Binder design against a Brachyspira STAS domain-containing protein

The target was a STAS domain-containing protein from Brachyspira.

Target sequence: MIDCSFEINYLIKEDSVMVLYLKKNICLESLPKIKDIMFEYLSKGINNIILNLSECSFIERDIWNYFIDFKKELNNDCYGDIVLSNMNGIVQMDYDLMELSNSIESFESLNDALYNFGIFNHTKSA

Starting binder sequence: MRERFEDREYTEEEIEELEEEYDYLIDIYQELRAYYMRKLKEYEGREEELSEEEREAYEKELAELREQMKAIYREVYEIFMALRR

Predicted structure:
Amino acid sequence: MIDCSFEINYLIKEDSVMVLYLKKNICLESLPKIKDIMFEYLSKGINNIILNLSECSFIERDIWNYFIDFKKELNNDCYGDIVLSNMNGIVQMDYDLMELSNSIESFESLNDALYNFGIFNHTKSA
Amino acid sequence: MRERFEDREYTEEEIEELEEEYDYLIDIYQELRAYYMRKLKEYEGREEELSEEEREAYEKELAELREQMKAIYREVYEIFMALRR
């Protein structure tokens, strides 16, 4: 069993999109904190989520299934969506080989994912 | 499962070698993935133009590339698990 050492951070863009940073190893133990954050902002009408995976080393299969199911709920119930950005390493391999592109969209950069939601951002340093 | 990975404490030198191999395999995978994605886009953009023979050739090449990607994945995963114990 892989050691679940995770870190979750987030920011809100233009009161419309949450960028959720999943860092290190994302396992079932990570899920309650991820849910708490997502549902808090969903209750505030922020229904579009970018999962930024730039510092994500690993995602358990059940977590992938959770996000795919949650994406469907957002699409159907809230006029929202969830997409991925900045995959690398073994996470990219999982995405490719499990054919997850059929279920959840991925973007090479955060800016591309933001553009997907209609946000044309003038990125500020730090 | 390969027997090269044992349930023991690795030396600092062994860890460094495993990390170097991990990084190398990631690089090889990314190059292979880039080629795979390029071939896939070519196939999808020309599917209606292709003869049955040409289509089969694309599908065969794509399948072979996926098998290579899977092989690299298995090695990368074994190293990841060995380093994360």

All structures and binding changes here were computed by a model, and none was measured.

Trial 1. The starting binder, as the first parent, received R33→M + M69→L. On helix 1, R33 had rested against target Q92 and formed a salt bridge with target D96; on helix 2, M69 had grazed target D96 and L97. Predicted binding was greatly reduced. M33 still met target D96 but could not pair with its charge, and L69 only brushed target L97. The lost salt bridge was a plausible cause, though neither mutation was tested alone.

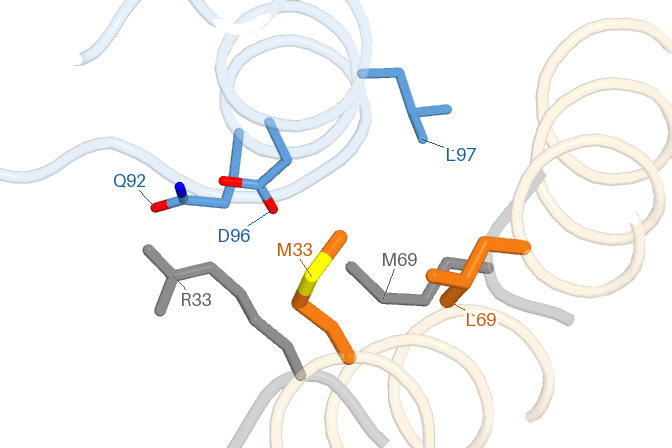
Binder R33→M + M69→L with target Q92, D96 and L97, showing old side chains in gray, new ones in orange and target residues in blue. Only one of the repeated predictions is pictured each time, with dashes for its possible hydrogen bonds; only those that persist from model to model count as bonds in the text.

Trial 2. M69→E put an acid in place of the methionine that lay at the edge of target D96 and L97. The mutation was expected to hurt badly. E69 kept a faint contact with target L97, while binder K70 came off that leucine and binder R33 off target Q92. A negative charge was probably unwelcome so near target D96.

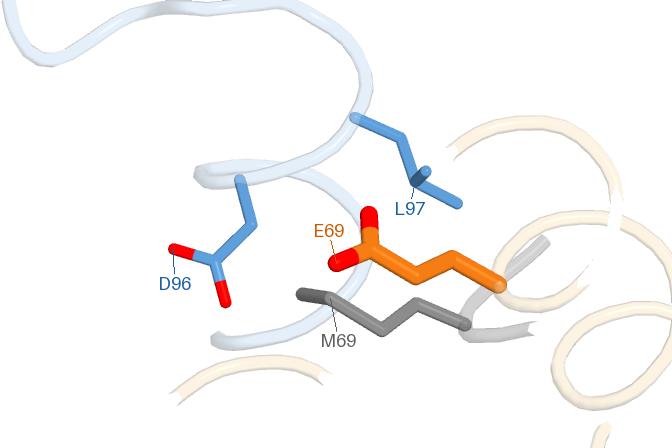
Binder M69→E with target D96 and L97.

Trial 3. Q30→N + R33→Y shortened a glutamine that had skimmed target G89 and Q92 and replaced the arginine paired with target D96. Predicted binding fell steeply. The binder shifted, with Y33 lying against target N88, G89 and Q92. Binder Y29 lost its hydrogen bond to target D96, and binder R66 switched its salt bridge from target E99 to D96. R33 may have helped hold the original alignment, although the mutations could not be separated.

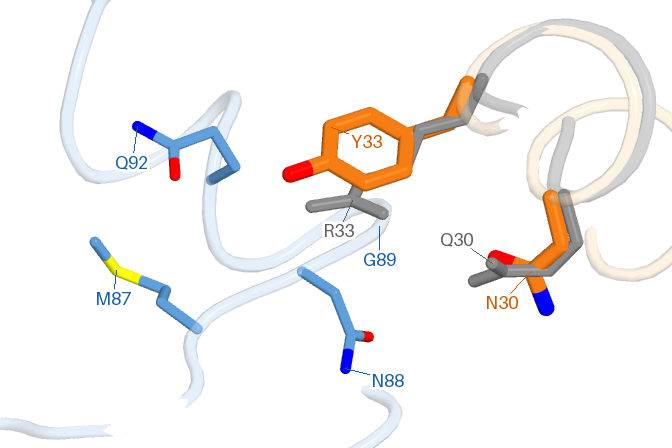
Binder Q30→N + R33→Y with target M87, N88, G89 and Q92, the parent overlaid on the new pose.

Trial 4. Y29→A removed the helix 1 ring that had leaned on target M93 and hydrogen-bonded to target D96. Predicted binding was sharply reduced, and the binder could not be placed reliably. Alanine presumably left the methionine uncovered and offered nothing to the aspartate.

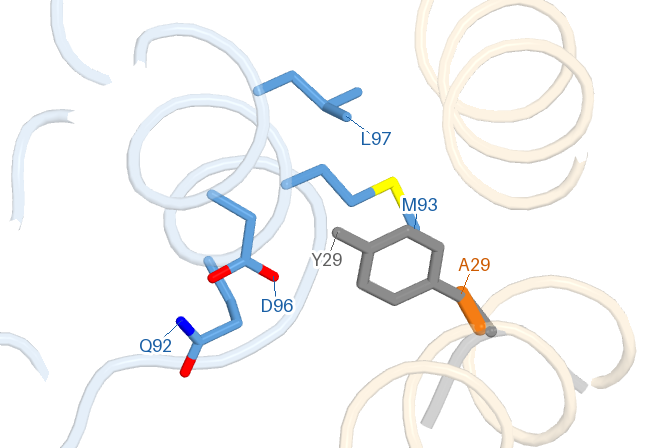
Binder Y29→A overlaid on the parent's pose, with target Q92, M93, D96 and L97.

Trial 5. Y73→M replaced a helix 2 tyrosine that had nestled among target I90, M93 and L97 and hydrogen-bonded to target D94. A large loss of binding was predicted, with no dependable structure for the complex. Methionine, though hydrophobic, probably lacked the broad, rigid face needed to span this patch.

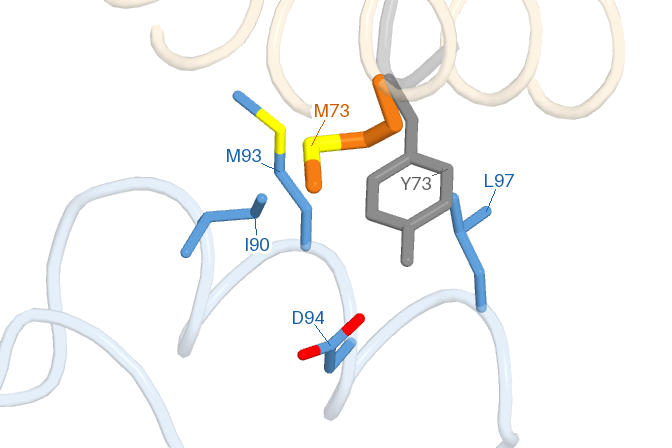
Binder Y73→M overlaid on the parent's pose, with target I90, M93, D94 and L97.

Trial 6. Y29→A + Y77→F trimmed the tyrosine that had engaged target M93 and D96 and took the hydroxyl from a helix 2 tyrosine touching target I90. The pair was expected to hurt severely, and the binding position became uncertain. Y29→A had done similar damage alone, so little could be learned about F77.

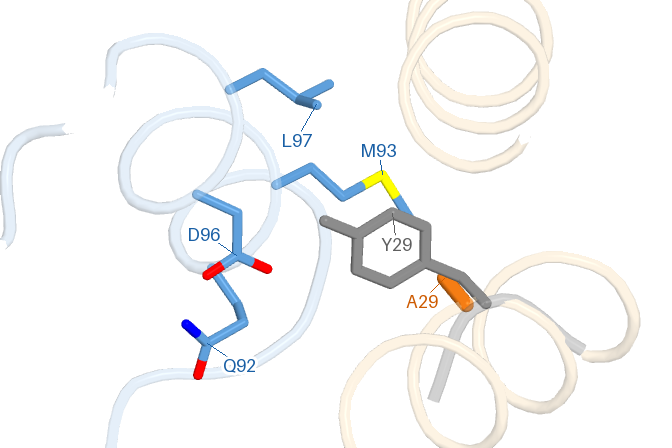
Binder Y29→A from this pair, overlaid on the parent's pose with target Q92, M93, D96 and L97.

Trial 7. Y22→K changed a helix 1 tyrosine that had only just reached target I90. Predicted binding was reduced. K22 found no lasting partner, binder Y73 and Y77 lost their packing against target I90, and binder M81 left target I2. The ring may have supported the neighboring hydrophobic contacts despite its own small share in them.

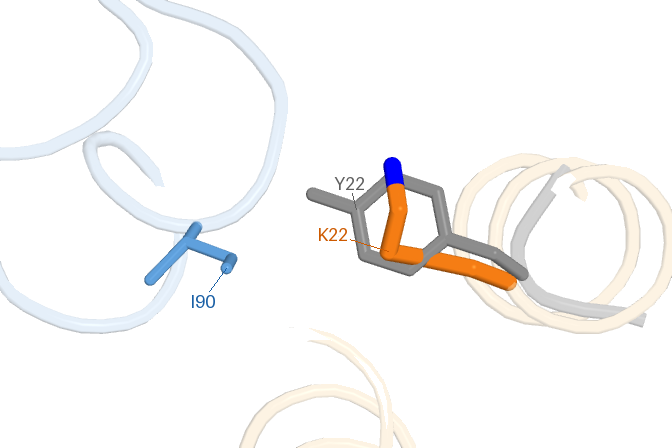
Binder Y22→K with target I90.

Trial 8. Y73→V put a short, branched side chain where tyrosine had contacted target I90, M93, D94 and L97. Predicted binding dropped far below the parent's, and no reliable arrangement emerged. Valine probably could not reach across the patch, and its branching near the backbone also tends to suit helices poorly.

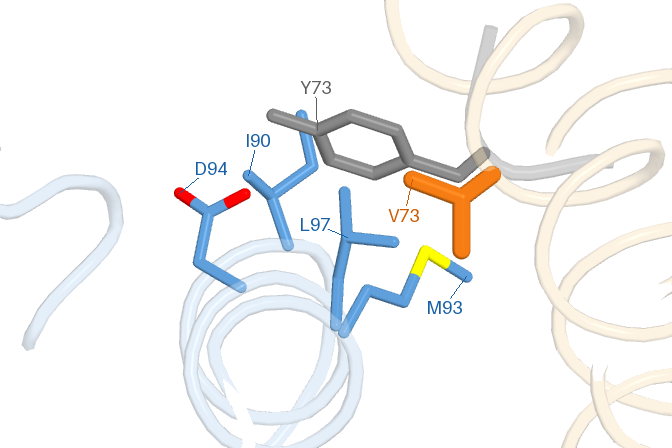
Binder Y73→V with target I90, M93, D94 and L97.

Trial 9. Y29→R + F80→H altered the tyrosine at target M93 and D96, along with a helix 2 phenylalanine seated among target I2, F58 and I90. Predicted binding was much reduced. The complex was too uncertain for new contacts to be read. Both mutations brought more polar groups to hydrophobic surfaces, and either could have been responsible.

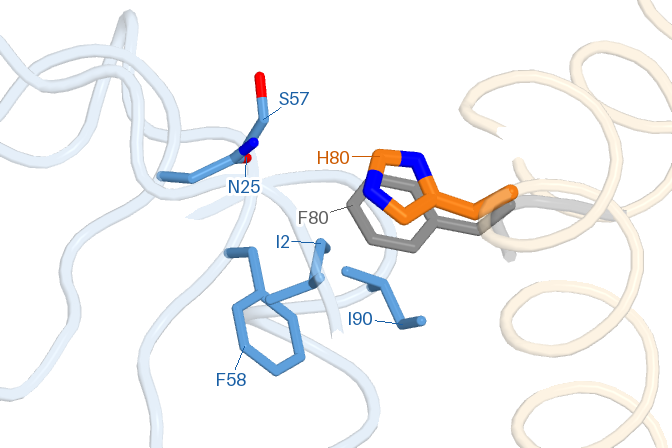
Binder F80→H overlaid on the parent's pose, with target I2, N25, S57, F58 and I90.

Trial 10. I26→M lengthened a helix 1 side chain that had lain against target G89. Predicted binding was essentially unchanged, and the parent was kept. M26 held that contact and also reached target M93, while binder Y73 lost its packing on target I90. The gain and loss may have offset each other.

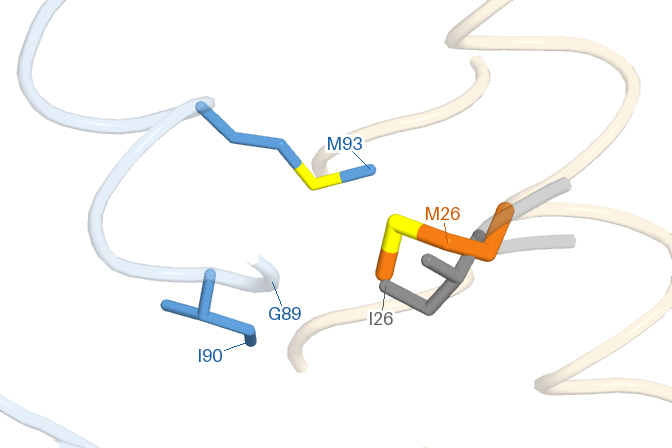
Binder I26→M with target G89, I90 and M93.

Trial 11. R33→I + R84→K replaced the arginine salt-bridged to target D96 and another, near the end of helix 2, that had rested on target I2. The combination was expected to hurt greatly. I33 touched target D96 without a charge to offer, and K84 merely grazed target S57. Suspicion again fell on the missing salt bridge, though the lost contact with target I2 could also have mattered.

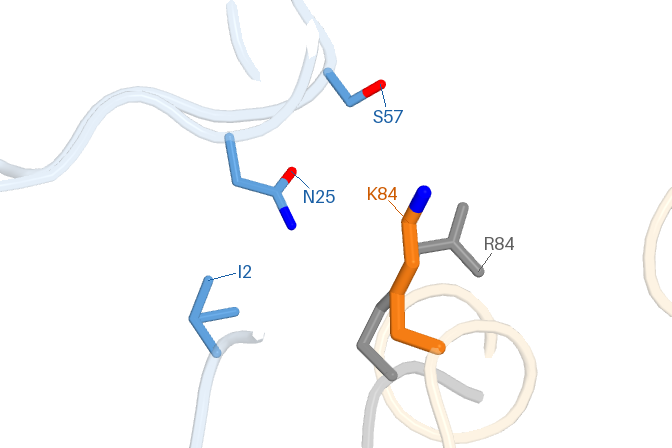
Binder R84→K with target I2, N25 and S57.

Trial 12. M69→D placed a short acid at the position lightly touching target D96 and L97. Predicted binding was heavily reduced, and the model settled on no clear placement. As with glutamate, repulsion from target D96 was a likely cause, perhaps compounded by the loss of nonpolar packing.

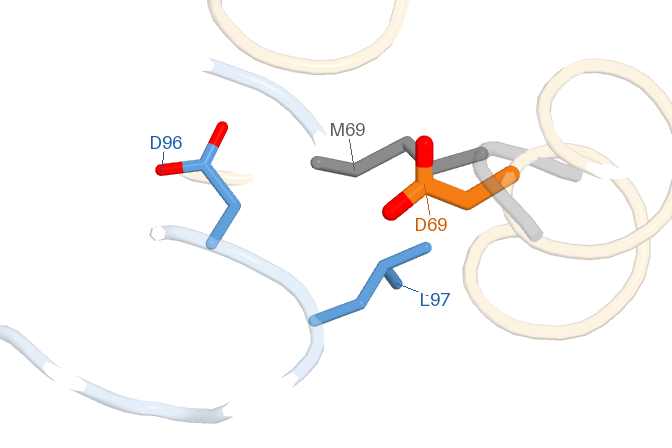
Binder M69→D with target D96 and L97.

Trial 13. R33→G + Y73→F removed the side chain paired with target D96 and the hydroxyl of the tyrosine bonded to target D94. The model predicted far weaker binding and gave no trustworthy structure. Glycine could make no salt bridge and may have loosened helix 1, but this trial alone could not divide the loss between the mutations.

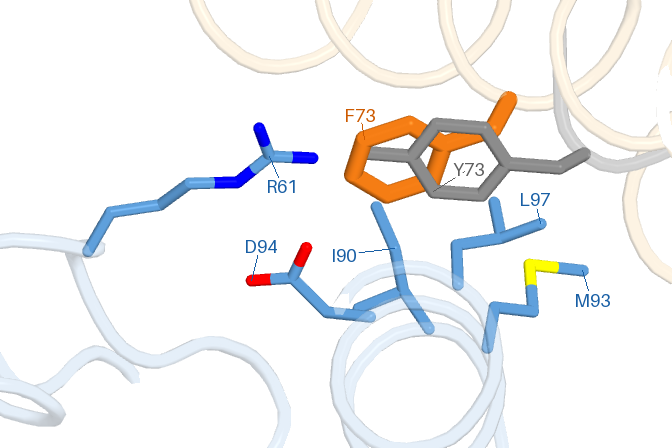
Binder Y73→F with target R61, I90, M93, D94 and L97.

Trial 14. R84→Q exchanged the arginine lying on target I2 for a shorter, neutral amide. Predicted binding was improved, and this variant became the parent. Q84 hydrogen-bonded to the backbone of target D3 and to target N25, while binder Y73 gained packing against target D94. Glutamine can both donate and accept hydrogen bonds, and its length apparently suited these target loops.

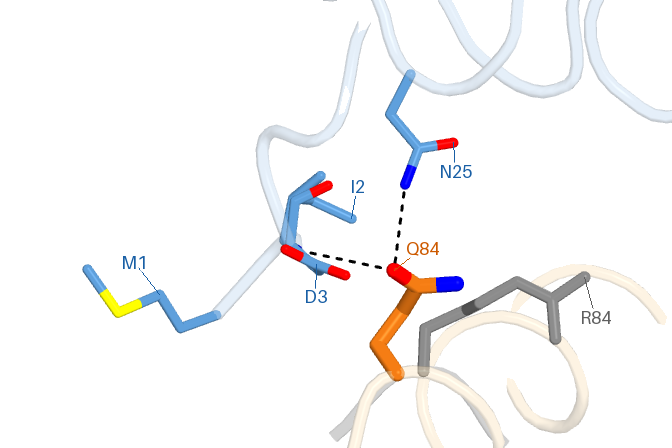
Binder R84→Q with target M1, I2, D3 and N25.

Trial 15. Q30→N + Y77→M was made on the parent carrying Q84. There, binder Q30 had only brushed target Q92, and binder Y77 had sat loosely by target F58 and I90. The pair was expected to help, and both mutations were carried forward. N30 had no consistent target contact, whereas M77 settled against target I90. A flexible side chain may have fitted this surface better than the ring, but a contribution from N30 could not be excluded.

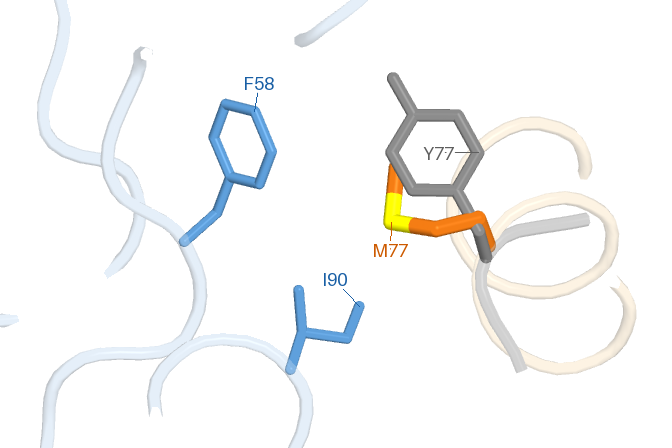
Binder Y77→M with target F58 and I90.

Trial 16. R66→K changed a helix 2 arginine that had lain against target L97, hydrogen-bonded to its backbone and formed a salt bridge with target E99. Predicted binding stayed about level, so the parent was retained. K66 made only glancing contact with both target residues. The arginine's specific bonds seemed dispensable, perhaps because a positive charge near this acidic stretch sufficed.

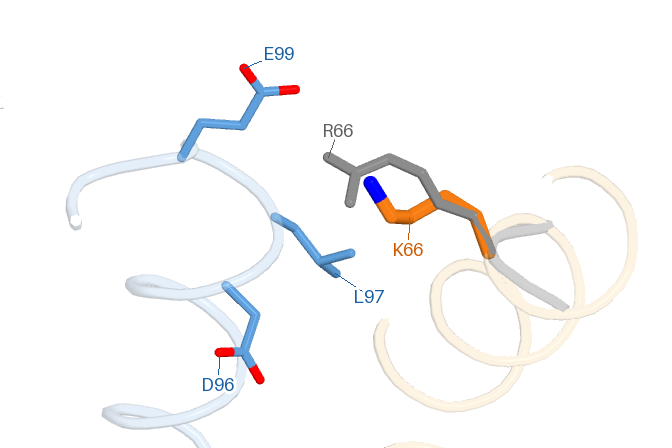
Binder R66→K with target D96, L97 and E99.

Trial 17. M37→L + Y73→F altered a helix 1 methionine at the fringe of target D96 and the tyrosine that had covered target M93, D94 and L97 while hydrogen-bonding to D94. No appreciable change in binding was predicted, and neither mutation was kept. L37 made no regular contact, F73 preserved the packing without the hydrogen bond, and binder M77 reached target F58. The ring thus appeared to matter more than its hydroxyl, which pointed to R33→G as the main problem in trial 13, albeit on a different parent.

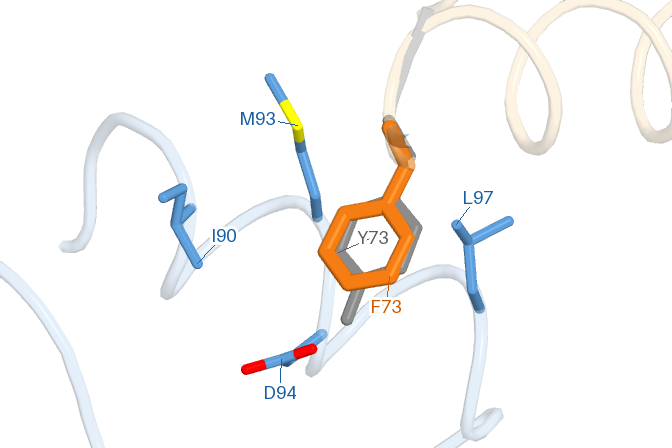
Binder Y73→F with target I90, M93, D94 and L97.

Trial 18. Y29→F removed the hydroxyl from the tyrosine that had rested on target M93 and hydrogen-bonded to target D96. This mutation was expected to hurt and was not adopted. F29 lay against target M93, D96 and L97, and helix 2 gained some packing, but the hydrogen bond was gone. Binder I26, R33 and R66 also lost packing on target G89, Q92 and L97, respectively. Added nonpolar contact apparently could not replace a polar partner for the aspartate.

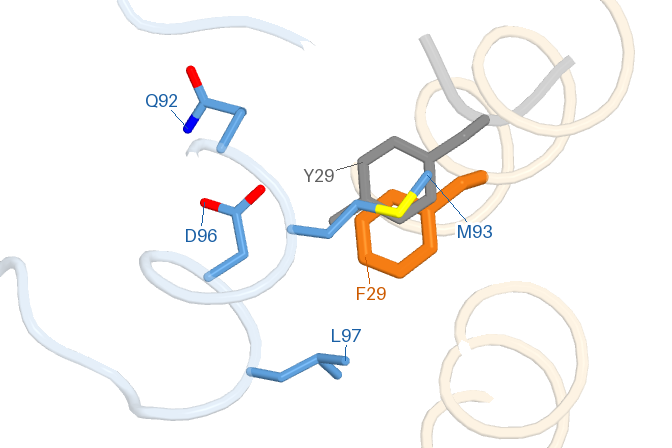
Binder Y29→F with target Q92, M93, D96 and L97.

Trial 19. K70→S shortened a helix 2 lysine that had leaned on target L97. Predicted binding was much the same, and the parent stood. S70 scarcely reached the leucine, and binder R66 lost its packing there too, suggesting that these contacts contributed little.

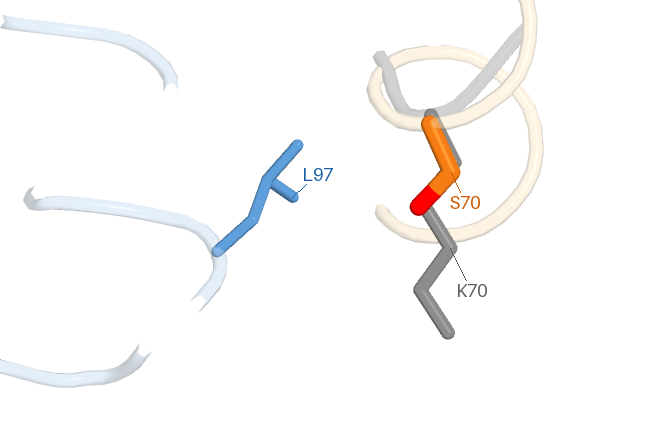
Binder K70→S with target L97.

The best design overall came from trial 15 and carried Q30→N + Y77→M + R84→Q. Its predicted binding was greatly improved over the start, and its interface was modelled with confidence.

Final binder sequence: MRERFEDREYTEEEIEELEEEYDYLIDIYNELRAYYMRKLKEYEGREEELSEEEREAYEKELAELREQMKAIYREVMEIFMALQR

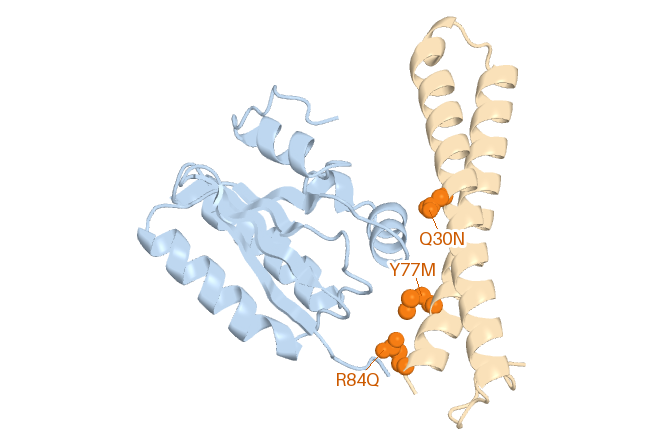
The final complex, with the target in pale blue, the binder in pale orange and side chains that differ from the start as orange spheres.

The predictions favored aromatic rings at binder positions 29 and 73, covering the target helix around M93 and L97. Position 29 did best as tyrosine, which also hydrogen-bonded to target D96. Position 73 accepted phenylalanine in one paired trial, but neither methionine nor valine. Arginine at binder 33, salt-bridged to target D96, was also favored: every variant lacking it fared far worse, although each carried a second mutation.

Toward target I2, F58 and I90, the favored design presented a hydrophobic face made of binder Y22, V76, M77, F80 and M81, with M77 tested only alongside N30, and V76 and M81 never varied. Next to this face, glutamine at binder 84 supplied hydrogen bonds to target N25 and the D3 backbone, and gave the only predicted gain traceable to a single mutation. Binder positions 26, 37, 66 and 70 tolerated the replacements tried. The predictions argued against acids at binder 69, lysine at 22, giving up the arginine at 33, and removing the ring at 29 or 73.